A lone tryptophan, set on a strand beside a helical surface, marks one edge of the binding site on this type II toxin-antitoxin system RelE/ParE family toxin from Oxalobacteraceae. The binder is a nanobody (VHH), and its residues are numbered sequentially along the chain. All structures and binding effects described here are computed, and only experiments could confirm them.

Target sequence: MARQIIWSDSATEDIEAIADRIAQDSQSNASRVVKKILAVADDLDRFPHLGAVVPEANDANLRQRIVFHYRLIYRIELDTINILAVIHARRRLRNR

Starting nanobody sequence: QVQLQESGGGLVQPGGSLRLSCAASGFALGLYDMSWVRQAPGEGREWVSGIMFDEDRTDYADSVKGRFTIARDNVKNTLYLLMDSLKSDDTAVYYCAKMHIYAKTFSVENVSSWGQGTQVTVSS

In silico complex, binder last:
């Protein structure tokens, strides 16, 4: 069953900040990073459990995928996949 | 802070041409899908044209195909709408719109930021 992919306000701010920061150095690299993050996010409804359980959370439905140096963090819900954060791989979810 | 400033509107005769500009600040315009949306008096907002961040692919509403061209200059951080063969039906306020980075369509529900608009009037 296909779930609707929803970007939270926080995750939207995360990916836009990442894109704009990288673009200061290289717009082509920013484009490449954004395309990959969005492609991984778009594919989440097909294999939602492919992402690892977020180790710092007590919730089996809170998952992550690693994309370059970033954690794409999402929650699996009944009808939706909620993208909650895009943070650097060395950062904890609560250290935003 | 994201800001969009439209310019280039005005009064023009049918068959005439105008070039609209949208100066962007606070974000790299080339990383986002961008669109032009217009609103005629007493009407809802109507999508006119969009440009995709990857490969600069463009799309147009049927009502403007062949007459309007969307373009952008990522160095100047500016979006353009070149309007040719203008008709009275093109009279509207034209808005520059920044789409959410995750948007899949140019639907107005996916707009993250709007400009203030510039008036285009095609006198009959």
């Amino acid at each position: 069953m296909a779930r609707q992919i929803i970007w939270s306000d926080s995750a939207t701010e995360d990916i836009e900040a990442i894109a704009d920061r990288i673009a200061q150095d290289s717009q082509s690299n920013a484009s490449r990073v954004v395309k990959k993050i969005l492609a991984v996010a778009d594919d989440l409804d097909r294999f939602p459990h492919l992402g690892a359980v977020v180790p710092e959370a007590n919730d089996a439905n809170l998952r992550q995928r690693i994309v370059f140096h970033y954690r794409l963090i999402y929650r699996i819900e009944l009808d939706t996949i909620n993208i909650l954060a895009v943070i650097h791989a060395r950062r904890r979810l609560r250290n935003r | 802070q994201v800001q969009l400033q439209e310019s280039g509107g005005g009064l023009v005769q049918p068959g005439g041409s105008l070039r609209l500009s949208c100066a962007a600040s606070g974000f790299a315009l080339g990383l986002y899908d961008m669109s032009w949306v217009r609103q005629a008096p007493g009407e809802g907002r109507e999508w006119v044209s969009g440009i995709m961040f990857d490969e600069d692919r463009t799309d147009y509403a049927d009502s403007v195909k062949g007459r309007f061209t969307i373009a952008r200059d990522n160095v100047k951080n500016t979006l353009y709408l070149l309007m040719d063969s203008l008709k009275s039906d093109d009279t509207a306020v034209y808005y520059c719109a920044k789409m959410h980075i995750y948007a899949k369509t140019f639907s107005v529900e996916n707009v993250s930021s709007w400009g203030q608009g510039t008036q285009v009037t095609v006198s009959s």

In the starting model, the nanobody's CDR1 loop places Leu31 against target Ala19, Gln27, Ala30 and Ser31, and Tyr32 against target Glu16. Phe53 and Asp54 of CDR2 rest on target Lys35. In CDR3, Ile101 meets target Ile15, Glu16 and Val34, Tyr102 lies against target Trp7 and Thr12, and Lys104 forms a salt bridge with target Asp42. Each trial makes a swap in the reference, the best design up to that point, and is compared with it.

Trial 1 makes the CDR3 swap Y102V, which is predicted to improve binding greatly. Valine contacts target Trp7 and Thr12 just as tyrosine does, so the contacts alone do not explain the gain. A compact, branched side chain may fit beside the tryptophan more easily than a large ring. Val102 is carried forward in the new reference.

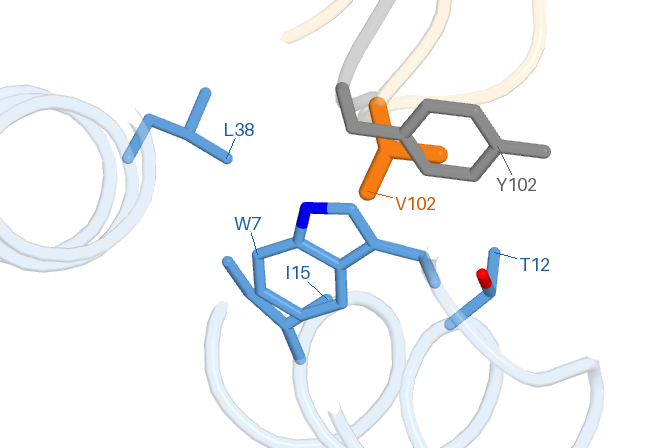
The Y102V swap near target Trp7, Thr12, Ile15 and Leu38, with the old side chain in gray, the new one in orange and target residues in blue. In every panel, a dashed line is a polar contact in that particular model; some don't hold up in repeat predictions, and the text doesn't count them.

In trial 2, V102F sends computed binding sharply down. Valine sits against target Trp7 and Thr12, whereas the phenylalanine variant cannot be placed reliably on the target. Both aromatic residues rank far below valine, which suggests that ring bulk is the difficulty rather than tyrosine's hydroxyl. The reference keeps Val102.

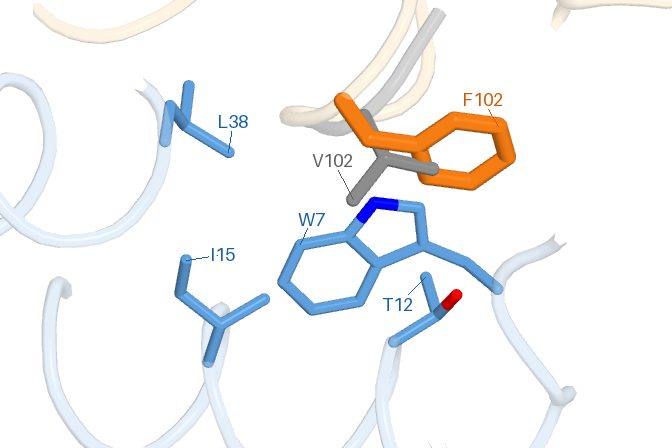
V102F, shown with target Trp7, Thr12, Ile15 and Leu38.

Trial 3 introduces D54V in CDR2, and predicted affinity is essentially unchanged. In the reference, Asp54 rests on target Lys35 and forms a salt bridge with it, while valine makes no lasting contact. This charge pair appears to contribute little, perhaps because water solvates the separated charges about as well. Asp54 stays.

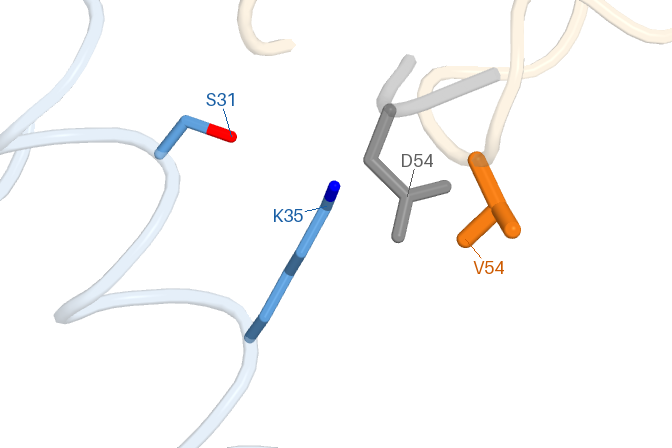
D54V beside target Ser31 and Lys35.

The CDR3 swap I101V, in trial 4, is predicted to impair binding. Valine preserves the packing and the backbone hydrogen bond with target Glu16, but it is one carbon shorter and no longer reaches target Val34. The loss of that nonpolar contact is the likely cost, and Ile101 is retained.

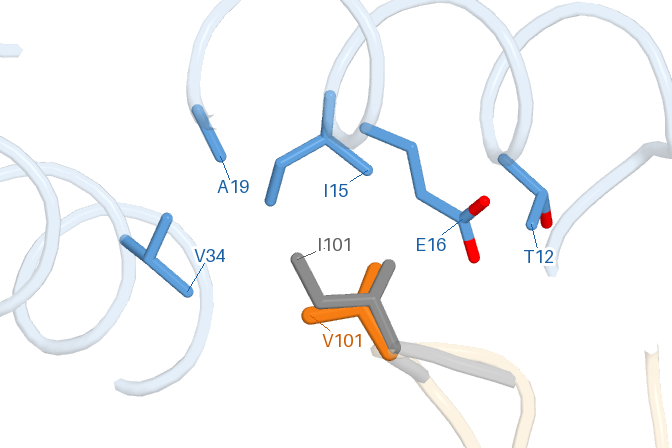
I101V among target Ile15, Glu16 and Val34.

With Y32K in CDR1, trial 5 is expected to give a much weaker binder. Tyr32 lies against target Glu16 and hydrogen-bonds to target Asp20, and the lysine variant has no dependable bound arrangement. Although lysine complements these acidic residues in charge, its flexible chain apparently cannot replace a flat ring with a well-positioned hydroxyl. The swap is dropped.

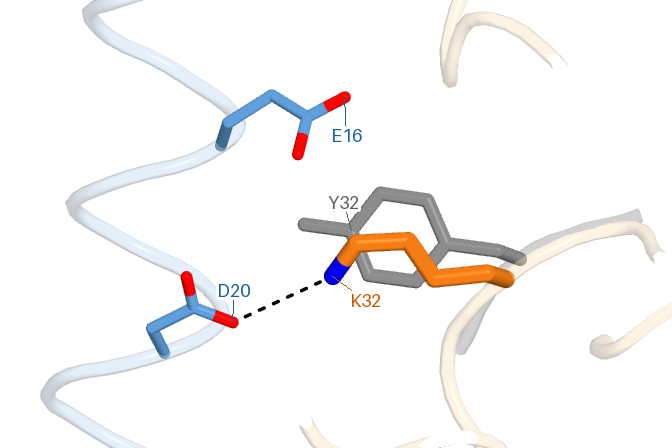
Y32K next to target Glu16 and Asp20.

Trial 6 tests the neighboring swap L31N, and predicted affinity decreases. Leucine contacts target Ala19, Ala30 and Ser31. Asparagine packs only against Ala19, but hydrogen-bonds to that residue's backbone and to target Asp20 and Gln27. Elsewhere, the backbones of binder Ala28 and Gly30 gain hydrogen bonds to target Asp20 and Gln27, respectively, and binder Ile101 picks up target Ile15 while losing its backbone bond to Glu16. The added polar bonds may not repay the cost of shedding water and giving up leucine's nonpolar surface. The reference is unchanged.

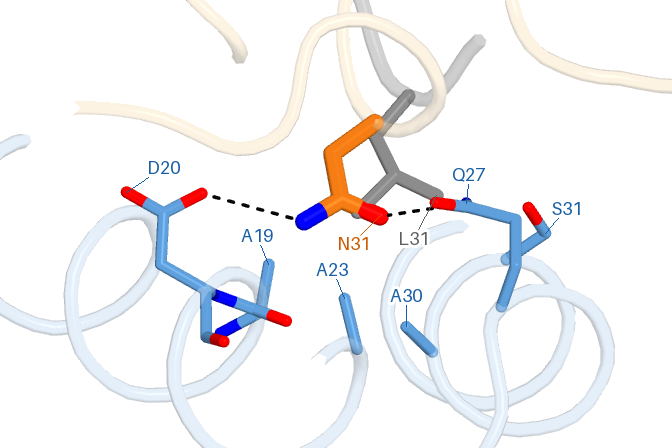
L31N with target Ala19, Asp20, Gln27, Ala30 and Ser31.

In trial 7, Y32E is predicted to impair binding severely. No reliable complex emerges once tyrosine's packing on target Glu16 and its hydrogen bond to Asp20 are removed. Glutamate would probably be repelled by both acids, but since lysine also fares badly, loss of the tyrosine itself is the simpler explanation. Tyr32 remains.

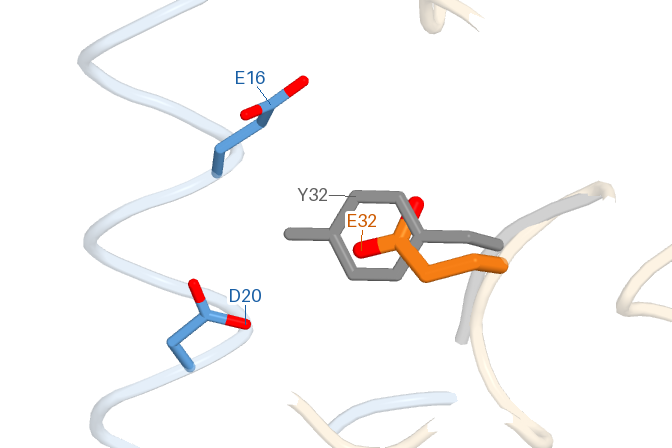
Y32E overlaid on the reference pose, with target Glu16 and Asp20.

Trial 8 makes the CDR3 swap H100N, and computed binding goes up. Histidine only grazes target Thr12 and Glu16, whereas asparagine settles against Thr12. A smaller, neutral polar side chain may be easier to accommodate next to the threonine. Asn100 joins Val102 in the reference.

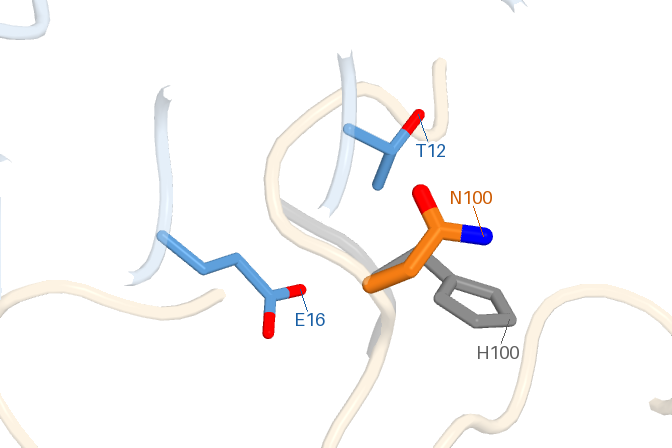
H100N near target Thr12 and Glu16.

For K104Y, the CDR3 swap of trial 9, predicted affinity decreases steeply. Lys104 pairs with target Asp42, and the tyrosine variant yields no trustworthy placement. An uncharged ring cannot form that salt bridge, which suggests that this charge pair matters much more than the one at binder Asp54. Lys104 is kept.

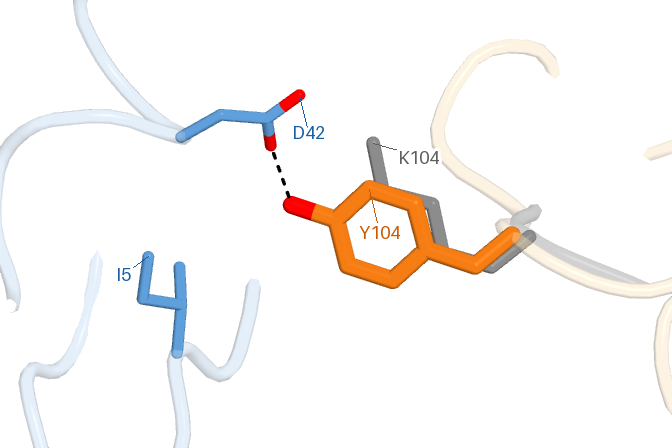
K104Y with target Ile5 and Asp42.

Trial 10 introduces I101K, and the variant is expected to be a weaker binder. Lysine reproduces isoleucine's contacts with target Ile15, Glu16 and Val34, including the backbone hydrogen bond to Glu16, so these do not account for the decline. One plausible cost is holding a charged group near the nonpolar Ile15 and Val34. Isoleucine stays in place.

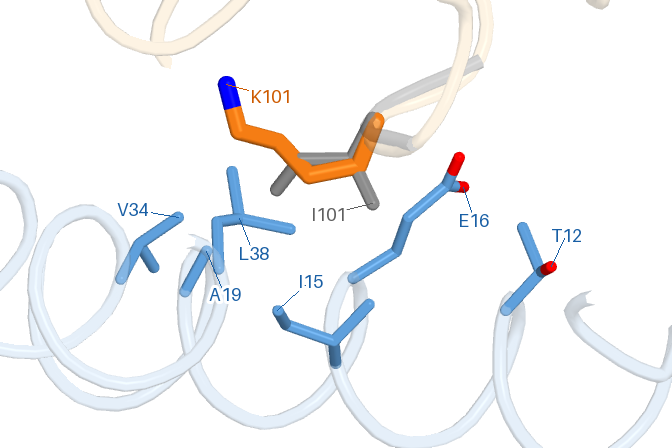
I101K among target Ile15, Glu16, Val34 and Leu38.

In trial 11, L31V is predicted to improve binding. Valine trades leucine's contacts with target Ala19, Ala30 and Ser31 for packing against Gln27. Binder Tyr32 also gains packing on target Asp20, while binder Ile101 loses its backbone hydrogen bond to target Glu16. Valine branches at the beta carbon, close to the backbone, and may help seat CDR1 and the adjacent tyrosine. The reference now carries L31V/H100N/Y102V.

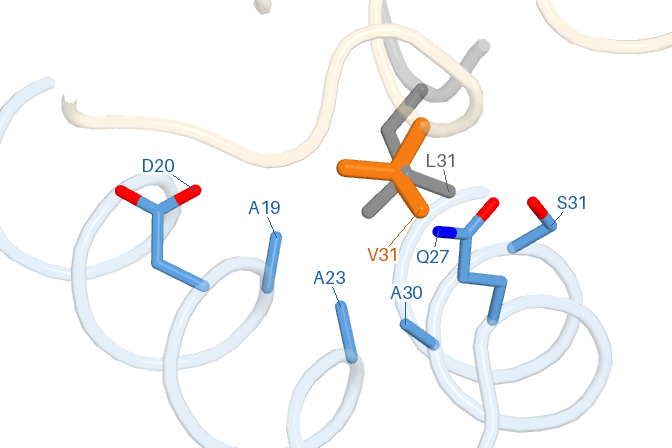
L31V with target Ala19, Asp20, Gln27, Ala30 and Ser31.

Trial 12 tests N100D, and computed binding goes down. In these models both asparagine and aspartate only brush target Thr12, so direct contact offers no explanation. The two are almost the same shape, which points to the added negative charge, perhaps unwelcome near a helix bearing target Glu16 and Asp20. Asn100 is retained.

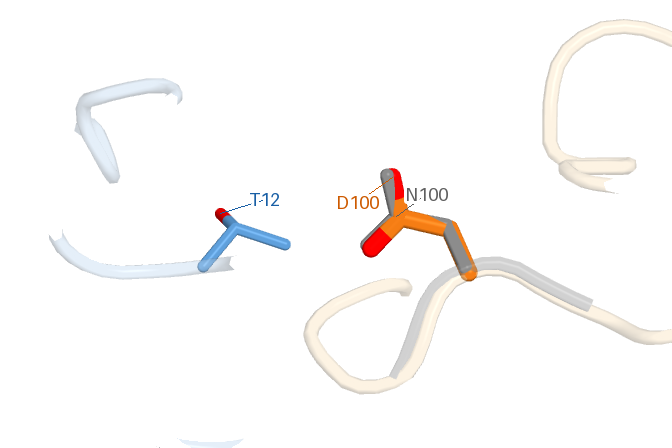
N100D beside target Thr12.

The swap in trial 13, K104R, leaves predicted affinity about level. Arginine forms a salt bridge with target Asp42 as lysine does, suggesting that a positive charge within reach matters more than the group that carries it. With no clear gain, the reference keeps lysine.

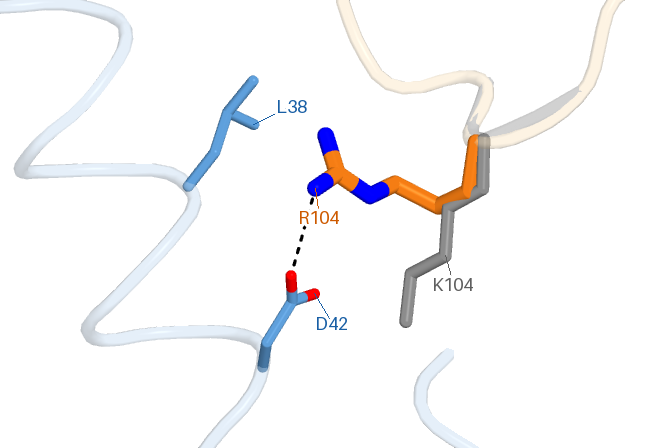
K104R near target Leu38 and Asp42.

Trial 14 makes K104E, which is expected to produce a far weaker binder. The swap replaces the positive partner of target Asp42 with another acid, and the variant cannot be positioned with any certainty. Taken with the tyrosine and arginine results, this supports a need for positive charge here. The swap is not adopted.

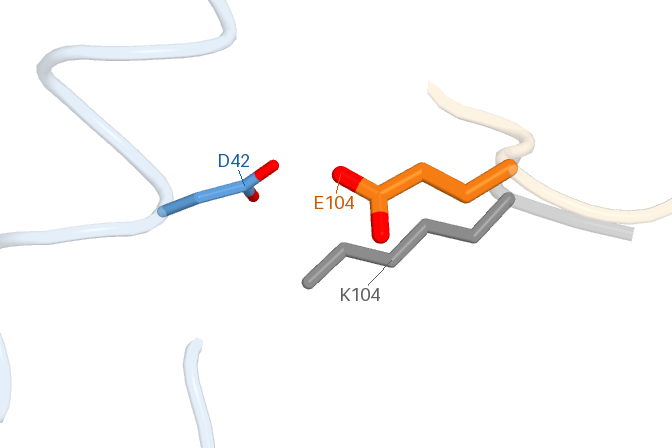
K104E overlaid on the reference pose, with target Asp42.

With I101Y in trial 15, predicted affinity decreases. Tyrosine keeps isoleucine's contacts with target Ile15, Glu16 and Val34 and extends to Ala19 and Leu38. Touching more of the target does not guarantee a better fit, and the rigid ring may crowd this patch or bring its hydroxyl into nonpolar surroundings. Ile101 remains.

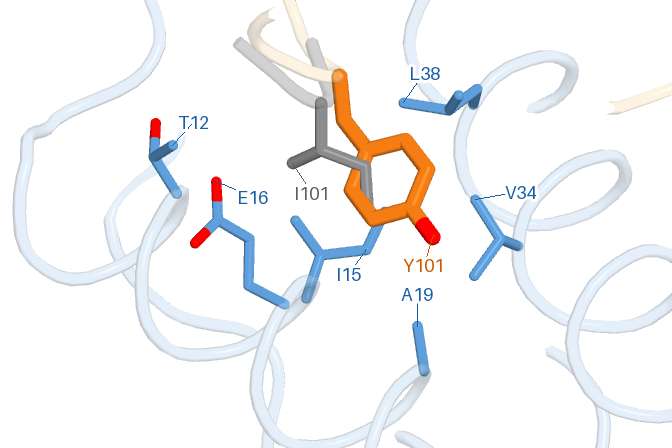
I101Y among target Ile15, Glu16, Ala19, Val34 and Leu38.

Trial 16 introduces V31I, and computed binding holds roughly steady. Isoleucine keeps the contact with target Gln27 and adds Ala19, Ala23 and Ala30, while binder Ile101 loses touch with target Ile15. These changes may offset each other. That isoleucine matches valine, which outranks leucine, is consistent with beta branching mattering more than size. Val31 stays.

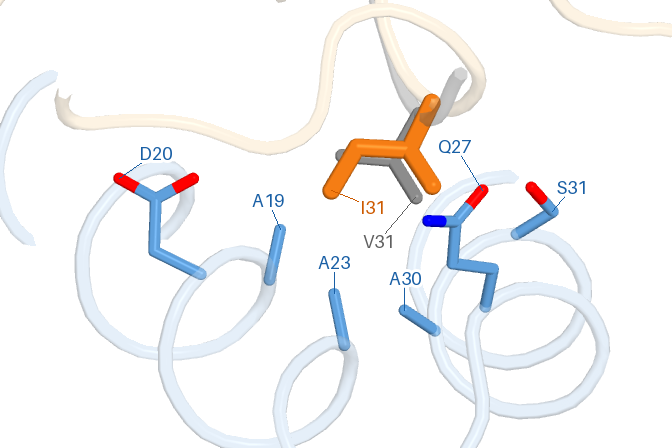
V31I with target Ala19, Ala23, Gln27 and Ala30.

Trial 17 applies I101V to the current reference, where it is again predicted to impair binding. Valine holds on to target Glu16 but loses Ile15 and Val34. A new hydrogen bond from binder Tyr32 to the backbone of target Glu16 apparently does not compensate. The same outcome in two backgrounds suggests that isoleucine's extra reach is useful, and it is kept.

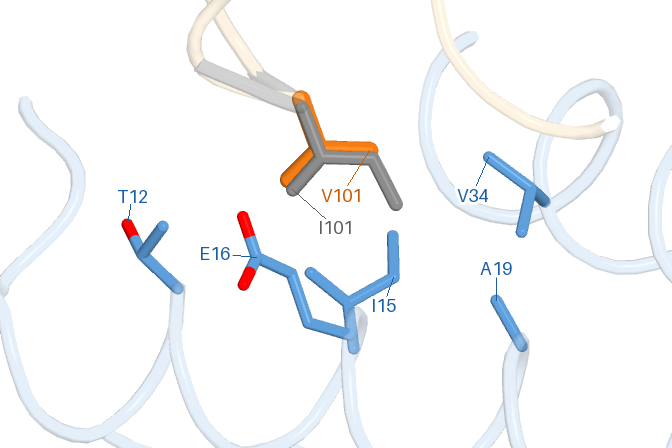
I101V in the updated reference, with target Ile15, Glu16 and Val34.

The best design overall is L31V/H100N/Y102V, from trial 11. It is expected to be a much stronger binder than the starting nanobody, and its interface is modelled with confidence.

Final nanobody sequence: QVQLQESGGGLVQPGGSLRLSCAASGFALGVYDMSWVRQAPGEGREWVSGIMFDEDRTDYADSVKGRFTIARDNVKNTLYLLMDSLKSDDTAVYYCAKMNIVAKTFSVENVSSWGQGTQVTVSS

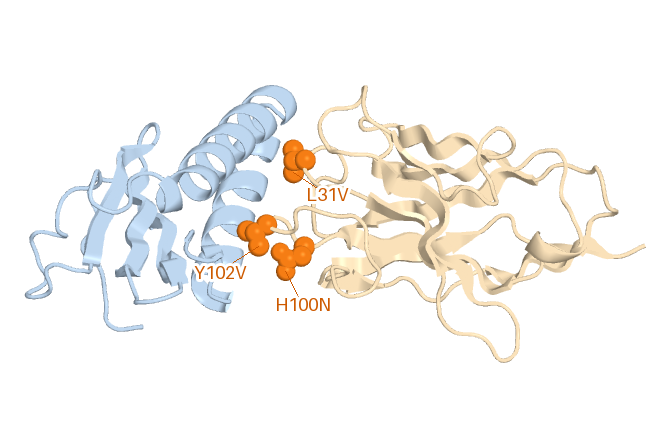
The whole final complex, with the target in pale blue, the nanobody in pale orange and the L31V/H100N/Y102V side chains as orange spheres.

Against this target, the predictions favor closely fitted aliphatic side chains flanked by specific polar anchors. In CDR3, they favor isoleucine at 101 to span target Ile15, Glu16 and Val34, and a compact valine at 102, which meets target Trp7 and Leu38 in the final model. Lysine or arginine at 104 pairs with target Asp42, and a small, neutral asparagine is preferred at 100 despite little direct contact. In CDR1, they favor tyrosine at 32 against target Glu16 and Asp20, and valine or isoleucine at 31 against target Gln27. Binder Ala28 also touches Gln27, and binder Phe53 covers target Ser31, Val34 and Lys35, although neither is tested by a swap. The salt bridge from binder Asp54 appears dispensable.

The largest predicted penalties come from an aromatic ring at binder position 102, a charged replacement for Tyr32 and loss of the positive charge at 104. The models also disfavor a shorter, charged or aromatic residue at 101, aspartate at 100 and asparagine at 31, even where the swap adds contacts or hydrogen bonds.